Researcher: The target is a DUF1801 domain-containing protein from Flavobacteriaceae: MRWKNQKKLDSYFQEEHHFRQGICILRELASQTKSVEDYKWNIPVYTVGGKNVFGICKFKNHFGVWFFNGVFLKDPQKVLRNAQEGKTKAMRHWYFSSEKDIDKASVLTYMVEAIENQENGMEMVAAKNTKNH

The starting antibody Fv, numbered sequentially along each chain, is: VH: EVQLLESGPELVRLGASVKVSCKASGYTFTSEAIYWVKQSHGKSLEWIGYIGPLSGITSYNQKFKGKATLTVDKSSSTAFMHLNSLTSEDSAVYYCARITRQSPYRPGEAYWGQGTSVTVSS VL: DIVMTQAAPSVPVTPGESVSISCRSSKSLLLQPDINALYWFLQRPGQSPQLLIYRASNRASGVPDRFSGSGSGTAFTLRISKVEAEDVGVYYCMQGYTPPYTFGGGTKLDVK

Co-folded model of the target and the binder:
């Protein structure tokens, strides 16, 4: 039960993958926040107060951070992308093509802002809004 | 099997600096953060800060900002703490530690170095 | 900063007796339901600290069943249900909720 999720978490970061180093860096940054590491939808998901804040994802050609309510992030570097362009969702992604592209301090700042937004009750009424698209 | 081996005792002068090392073995060095903790004689433990060995990103207790600088050398699996401008209040035992962060699924673990005694003399 | 308070600086005990050590935090350590960011450490004379309890109530690997942790939010208890001579030392609680991470002042177990 709970140990199955721990094995899946371990496997996610330990298995051979060309972005393994990149996602391990992101995991280390997440561990410097007060978020709780969980495993949902086959990815690591980070929560505060039991609410999803961000996740770490890997794909064939990129990896990154999935901000569940990323729409509320100020995003001064304009790096966040909508998960499905042309549709309204709260989710935003920050993608990287290499571990060398990770601006570690900025990613940590975005993670901390996302946590603060969640703690302040800033979450989209996303279920209602996603139905409009 | 997991082991954190610190450098040996230091006797240093007022105003000097010291660098304490913490060599890790028996695990993947980049898998866990390294904590640094101060214990003055007859007093409790004080968290100095930690460093992420993979990113090099640090977090410091405000009390130790400007006093302590944390670094890592991944190739030697070694963490370092540099203390500057030493005063008698810096005399203490300094520990490095690997302490598991909170997780609903992960067992908690902690491994501590043997401690490095730093004595600041006038 | 979160202040961790262990009101008793020492607790006298006779081998075979049970003892409880209290720790209070100035702020709730509850990260989510059933997850309190609280650790208990034992520092035996001349040794480094060792982990006894994590997440307020979970025993670390190799820790005997006579050690148990309880509590939530701001109040926590370490219980030792049959003190042995080897249990001599100072017991510290630590919060892992938010930096700066902080320790209680310690409670010395004074085994007669």
């Amino acid at each position: 039960m709970r140990w199955k999720n721990q094995k899946k978490l371990d496997s996610y970061f330990q298995e051979e993958h060309h972005f393994r180093q990149g996602i391990c860096i992101l995991r280390e940054l997440a561990s410097q926040t007060k978020s709780v590491e969980d495993y949902k939808w086959n990815i690591p998901v980070y929560t505060v107060g039991g609410k999803n804040v961000f996740g770490i994802c890997k794909f064939k050609n990129h990896f990154g951070v999935w901000f569940f309510n990323g729409v509320f992030l100020k995003d001064p570097q304009k790096v966040l992308r909508n998960a499905q362009e042309g549709k309204t969702k709260a989710m935003r992604h920050w993608y990287f093509s290499s571990e060398k592209d990770i601006d570690k301090a900025s990613v940590l700042t975005y993670m901390v802002e996302a946590i603060e937004n969640q703690e302040n009750g800033m979450e989209m009424v996303a279920a209602k809004n996603t139905k409009n698209h | 099997e997991v082991q954190l081996l610190e450098s040996g005792p230091e006797l240093v002068r007022l105003g000097a600096s010291v660098k304490v090392s913490c060599k890790a073995s028996g695990y993947t060095f980049t898998s866990e953060a390294i904590y640094w903790v101060k214990q003055s004689h007859g007093k409790s433990l004080e968290w100095i800060g930690y460093i992420g060995p993979l990113s090099g990103i640090t977090s410091y207790n405000q009390k130790f900002k400007g006093k302590a600088t944390l670094t890592v050398d991944k190739s030697s699996s070694t963490a370092f703490m540099h203390l500057n401008s030493l005063t008698s209040e810096d005399s203490a035992v300094y520990y490095c530690a690997r302490i598991t962060r909170q997780s609903p699924y992960r067992p908690g673990e902690a491994y501590w170095g043997q401690g490095t005694s730093v004595t600041v003399s006038s | 900063d979160i202040v961790m308070t262990q009101a008793a600086p020492s607790v006298p005990v006779t081998p075979g007796e049970s003892v409880s050590i209290s720790c209070r935090s100035s702020k709730s350590l509850l990260l989510q339901p059933d997850i309190n960011a609280l650790y208990w450490f034992l520092q035996r004379p001349g040794q480094s600290p060792q982990l006894l309890i994590y997440r307020a109530s979970n025993r670390a690997s190799g820790v005997p069943d006579r050690f148990s942790g309880s509590g939530s939010g701001t109040a926590f208890t370490l219980r030792i249900s049959k003190v042995e001579a080897e249990d001599v030392g100072v017991y510290y609680c630590m919060q892992g909720y938010t930096p700066p991470y902080t320790f209680g002042g310690g409670t010395k177990l004074d085994v007669k």

Modeller: Every structure and effect discussed here is a computed prediction that no measurement has verified.

Researcher: With H: and L: marking the binder's heavy and light chains, and target residues unprefixed, is H:Arg106 to Lys a gain-of-affinity mutation?

Modeller: No, predicted affinity is essentially unchanged. The arginine, in CDR-H3, sits near the similarly positive Arg27, while lysine rests against Gln6. Easing that apparent repulsion brings no clear benefit, so the starting design remains our reference, the best so far.

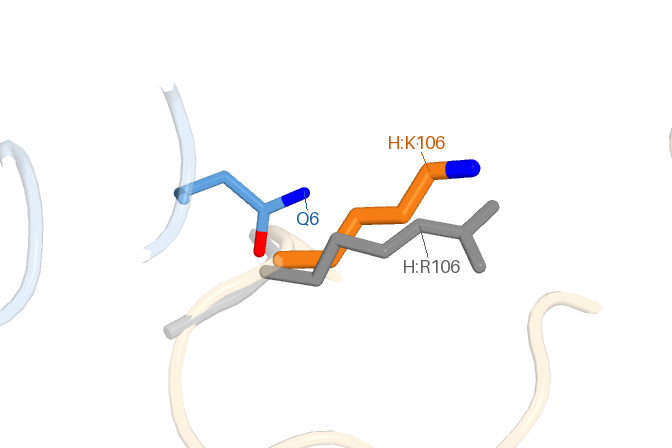
H:Arg106 to Lys beside Gln6, with the old side chain gray, the new one orange and the target's residues blue. Dashes in these pictures mark polar contacts in a single prediction; only those that persist from model to model count as bonds in the text.

Researcher: Say we put L:Gln32 to Asp into the binder. Gain, loss, or no real change?

Modeller: No real change is predicted. This CDR-L1 glutamine hydrogen-bonds to Thr47 and lies against Val36 and Gly49. The shorter aspartate only grazes that patch, while H:Tyr105 picks up Leu9, which may compensate. The reference stays.

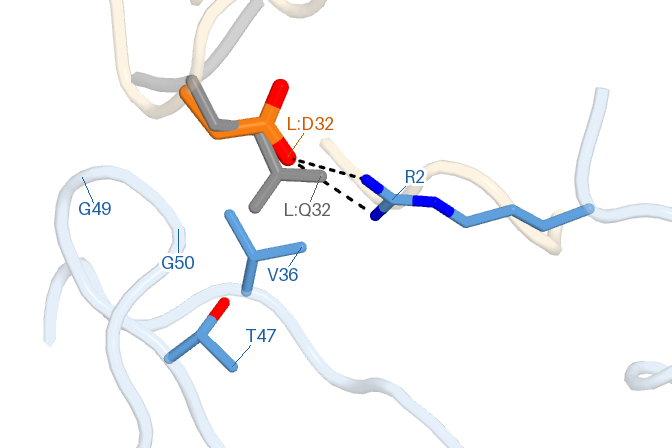
L:Gln32 to Asp, with Val36, Thr47, Gly49 and Gly50.

Researcher: What's the effect of H:Ile57 to Val on binding?

Modeller: Neutral, as modelled. Either residue at this CDR-H2 position touches Leu29, Gln32 and Lys104 and hydrogen-bonds to Gln32 through its backbone. Isoleucine's extra carbon seems dispensable, but the reference keeps it.

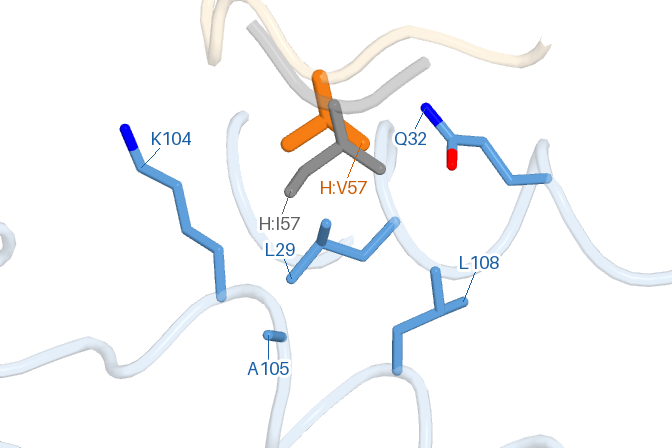
H:Ile57 to Val, with Leu29, Gln32 and Lys104.

Researcher: Does H:Tyr50 to Phe with H:Tyr105 to Asp favour binding or disfavour it?

Modeller: Neither, the prediction suggests, so neither is kept. Phenylalanine still meets Gln32 but lacks the hydroxyl that bonds to its backbone. Aspartate retains the hydrogen bond to Asn5, gives up tyrosine's contacts with Arg2, Gln6 and Asp38, and puts negative charge near Asp38. H:Pro107 gains contact with Trp3, but the contacts don't fully explain this tolerance.

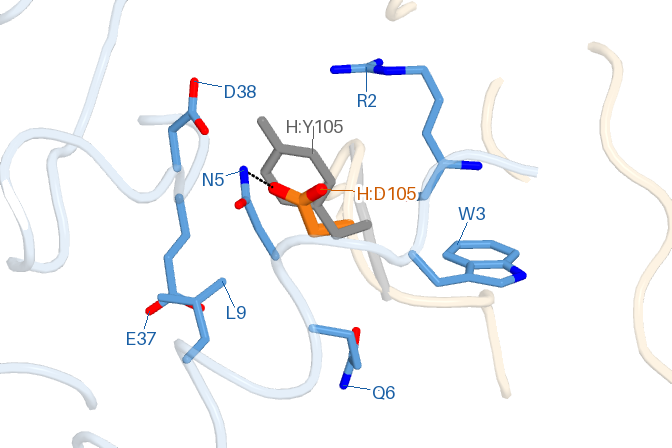
H:Tyr105 to Asp, with Arg2, Asn5, Gln6 and Asp38.

Researcher: Does H:Arg101 to Gly with L:Gln32 to Leu raise affinity?

Modeller: No, it reduces predicted affinity, and the reference stays. Glycine removes the CDR-H3 arginine's contact with Ser31. Leucine cannot hydrogen-bond to Thr47 and only brushes Val36 and Gly50, and neighbouring L:Leu31 loses its backbone bond to Gly49. Aspartate also gives up Thr47 without penalty, so that loss alone is an unlikely explanation. Either mutation could be responsible.

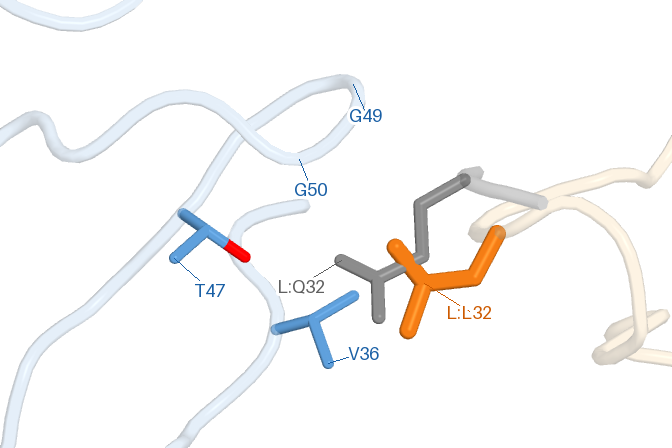
L:Gln32 to Leu, with Val36, Thr47, Gly49 and Gly50.

Researcher: Say we introduce H:Pro53 to Val and H:Gln102 to Tyr. Gain, loss, or no real change?

Modeller: A predicted gain, and this mutant becomes the reference. Proline in CDR-H2 hardly reaches Glu28, whereas valine hydrogen-bonds to it through the backbone. In CDR-H3, glutamine has no lasting contact, but tyrosine pairs its backbone with that of Glu37. Packing extends to Glu28, Ala105 and Gly50 elsewhere, though H:Ile57 loses its bond to Gln32. Better loop placement may matter more than the side chains' own contacts, and the credit cannot be divided.

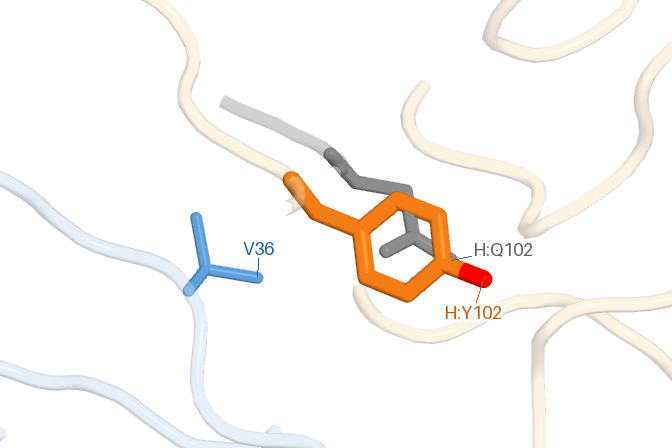
H:Gln102 to Tyr, with Val36.

Researcher: What's the effect of H:Phe29 to Tyr with L:Pro33 to Lys?

Modeller: Positive for predicted binding, and both join the reference. The CDR-H1 phenylalanine has no stable partner, while tyrosine lies against Gln14 and Arg20 and hydrogen-bonds to Arg20. Neither proline nor lysine holds a target contact in CDR-L1. The added hydroxyl is the visible explanation, though an indirect contribution from lysine remains possible.

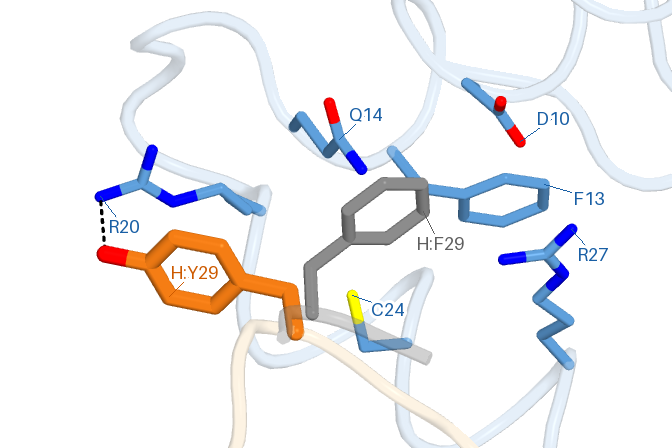
H:Phe29 to Tyr, with Phe13, Gln14 and Arg20.

Researcher: Does H:Ser31 to Arg with H:Arg106 to Tyr favour binding or disfavour it?

Modeller: Neither, as computed, so the reference stands. H:Ser31 touches Glu28, while its replacement forms a salt bridge with Glu37 and a backbone bond to the target's Ser31, but presses against positive Arg27. H:Arg106, itself bridging to Glu37 near Arg27 in this reference, gives way to a tyrosine that contacts Gln6 and Leu9 and hydrogen-bonds to Asp10 and Arg27. The same attraction and repulsion move between loops, which may explain the even result.

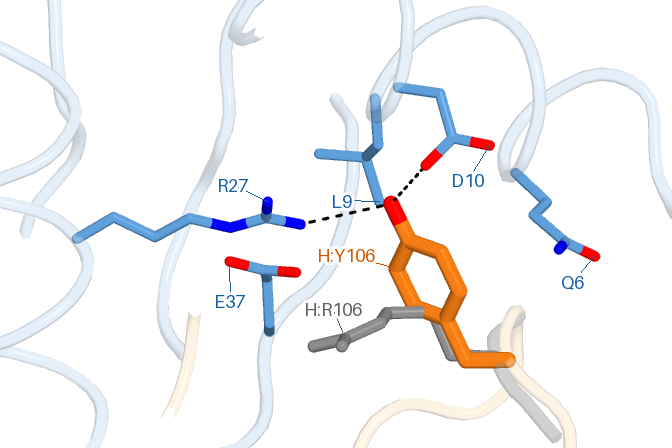
H:Arg106 to Tyr, with Gln6, Leu9, Asp10, Arg27 and Glu37.

Researcher: Is H:Tyr29 to Trp with H:Ser55 to Lys a gain-of-affinity pair?

Modeller: No, predicted affinity falls sharply, and both are dropped. In the reference, H:Tyr29 engages Gln14 and Arg20, and H:Ser55 hydrogen-bonds to Glu28 while tucked against Leu29 and Lys104. The mutant has no reliable bound arrangement, so its contacts are unknown. A long, positive lysine might crowd that site and repel Lys104, and tryptophan lacks tyrosine's hydroxyl, but both explanations are conjecture.

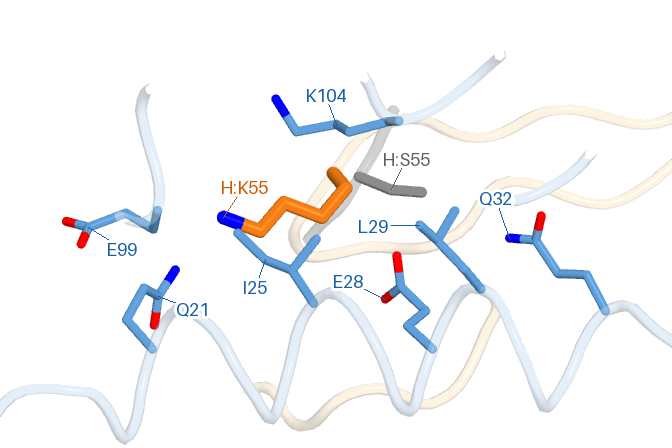
H:Ser55 to Lys, overlaid on the reference pose, with Glu28, Leu29 and Lys104.

Researcher: Suppose we make H:Pro107 to Tyr and L:Leu31 to Gln. Gain, loss, or no real change?

Modeller: A loss in modelled binding, so the reference stays. Proline skims Gln6, while tyrosine settles against Trp3. Glutamine keeps leucine's Val36 contact and backbone bond to Gly49, trading packing against Lys34 for a hydrogen bond to its backbone. Those exchanges look reasonable locally, but H:Tyr29 loses Gln14 and H:Tyr102 loses its backbone bond to Glu37, so the cost may arise elsewhere in the interface.

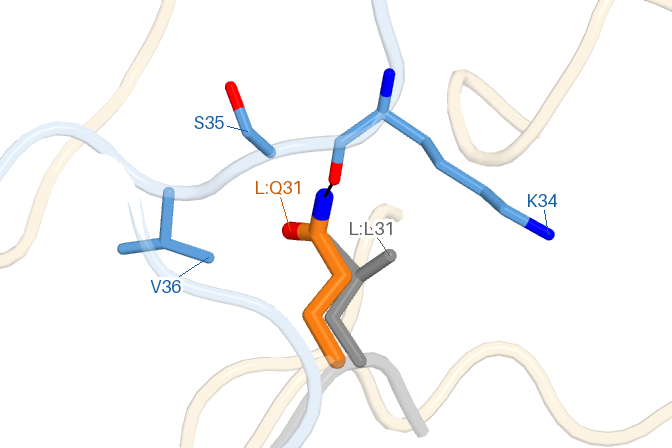
L:Leu31 to Gln, with Lys34, Ser35 and Val36.

Researcher: What's the effect of H:Tyr29 to Ile with H:Ile57 to Phe?

Modeller: Negative, by prediction, and neither is kept. H:Ile29 loses tyrosine's hold on Gln14 and Arg20. H:Phe57 retains Leu29, Gln32 and Ala105 but exchanges Lys104 for Leu108. Losing the tyrosine plausibly hurts, though the bulkier ring in CDR-H2 may contribute too.

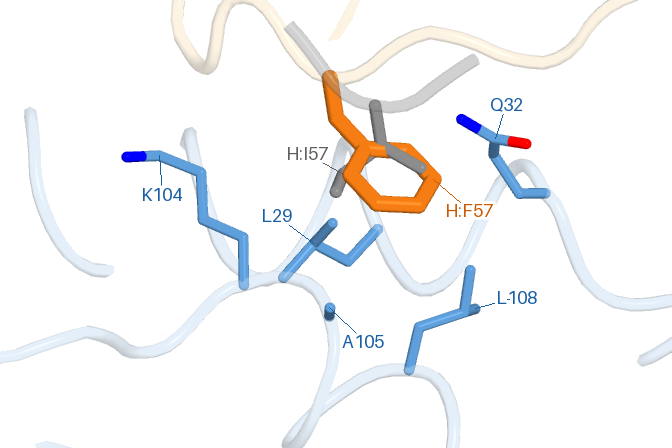
H:Ile57 to Phe, with Leu29, Gln32, Lys104, Ala105 and Leu108.

Researcher: Does H:Ser55 to Ile with H:Arg106 to Tyr favour binding or disfavour it?

Modeller: It strongly disfavours predicted binding, and the reference stands. Isoleucine adds contact with Ile25 and Gln32 and keeps the backbone bond to Glu28, but loses serine's side-chain bond to it. Nearby, H:Ile57 shifts from Ala105 to Leu108 and regains its bond to Gln32. H:Tyr106 trades the Glu37 salt bridge for the same contacts it makes in the neutral mutant with H:Arg31. I therefore suspect the cost lies in replacing a small hydroxyl with nonpolar bulk beside a carboxylate, although this time nothing replaces the salt bridge either.

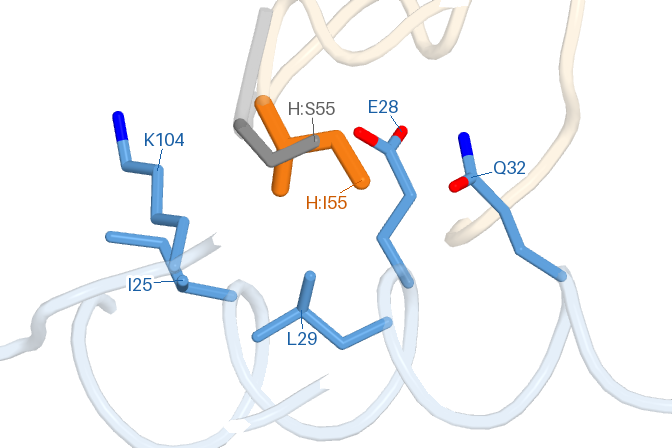
H:Ser55 to Ile, with Ile25, Glu28, Leu29, Gln32 and Lys104.

Researcher: Is H:Pro104 to Ile a gain-of-affinity mutation?

Modeller: Yes, predicted affinity improves, making this the new reference. Proline only skims Val36 and Glu37 on a target strand. Isoleucine lies against Val36 and Asp38, and its backbone hydrogen-bonds to Arg2 and to the backbone of Glu37. H:Ser103 also gains a bond to Glu37, while H:Tyr105 loses its bond to Asp38. Proline has no backbone NH and restricts loop shape, so replacing it probably lets CDR-H3 fit along the strand.

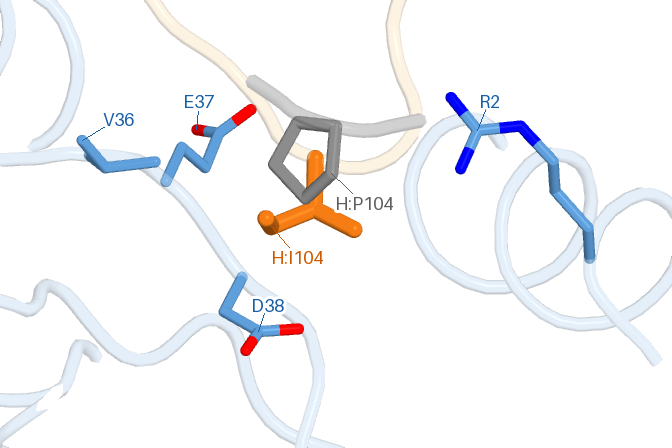
H:Pro104 to Ile, with Arg2, Val36, Glu37 and Asp38.

Researcher: Say we combine H:Ile57 to Phe with L:Gln32 to Asp. Gain, loss, or no real change?

Modeller: A large predicted loss, so both are discarded. Phenylalanine again swaps Lys104 for Leu108. Aspartate keeps Gly49 and a bond to the Gly50 backbone but loses Val36 and Thr47. Elsewhere, H:Tyr29 loses Gln14 and its bond to Arg20, and H:Ser55 loses Leu29. Both mutants carrying H:Phe57 fare worse, which casts suspicion on the ring, but aspartate's neutral result comes from an earlier reference and may not hold here.

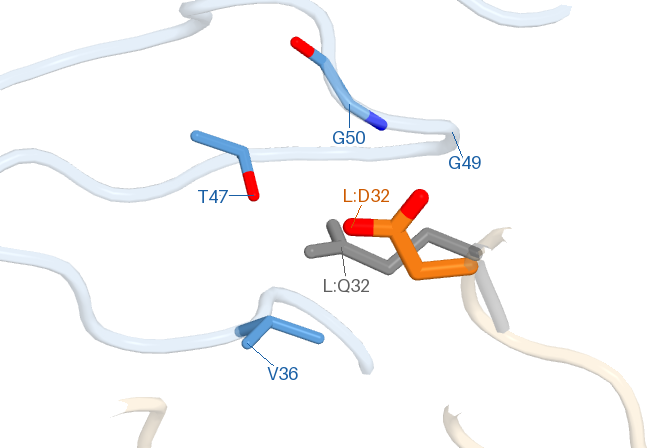
L:Gln32 to Asp, with Val36, Thr47, Gly49 and Gly50.

Researcher: What's the effect of H:Ser31 to Asp?

Modeller: Neutral for predicted binding, so serine stays. It hydrogen-bonds to the Cys24 backbone and the target's Ser31, and touches Arg27 and Glu28. Aspartate merely grazes Glu28, and H:Tyr29 lets go of Arg20. The contacts don't explain why this costs so little, and they caution against treating the Arg20 bond as essential.

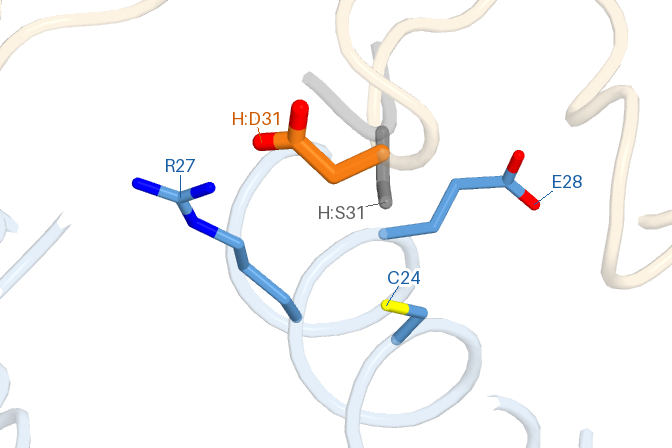
H:Ser31 to Asp, with Cys24, Arg27 and Glu28.

Researcher: Which design comes out best overall?

Modeller: The one carrying H:Phe29 to Tyr, H:Pro53 to Val, H:Gln102 to Tyr, H:Pro104 to Ile and L:Pro33 to Lys. It is predicted to bind far better than the start, with a confidently modelled interface.

Its sequence is: VH: EVQLLESGPELVRLGASVKVSCKASGYTYTSEAIYWVKQSHGKSLEWIGYIGVLSGITSYNQKFKGKATLTVDKSSSTAFMHLNSLTSEDSAVYYCARITRYSIYRPGEAYWGQGTSVTVSS VL: DIVMTQAAPSVPVTPGESVSISCRSSKSLLLQKDINALYWFLQRPGQSPQLLIYRASNRASGVPDRFSGSGSGTAFTLRISKVEAEDVGVYYCMQGYTPPYTFGGGTKLDVK

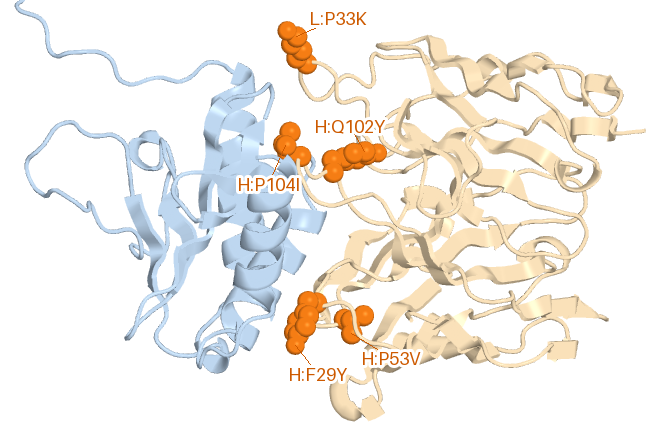
The final complex, with the target pale blue, the binder pale orange and side chains that differ from the start as orange spheres.

Researcher: What does this target want from a binder?

Modeller: The predictions favour loops whose backbones can hydrogen-bond to Glu28 on the helix and Glu37 on the strand, as with H:Val53, H:Leu54, H:Tyr102 and H:Ile104. Only H:Ile104, which also offers nonpolar packing to Val36, shows its benefit in isolation. They also favour a small hydroxyl side chain at H:55, a branched aliphatic one at H:57 and tyrosine at H:29, with H:Arg101 meeting Ser31, and L:Leu31 and L:Gln32 covering Val36 and Gly49. H:31, H:50, H:105 and H:106 appear more forgiving.

On the evidence of paired mutations, the predictions argue against bulk at H:55, an aromatic ring at H:57, and replacing H:Tyr29 or H:Arg101. They also discourage adding local contacts at the expense of the hydrogen bonds to Glu28 and the Glu37 backbone.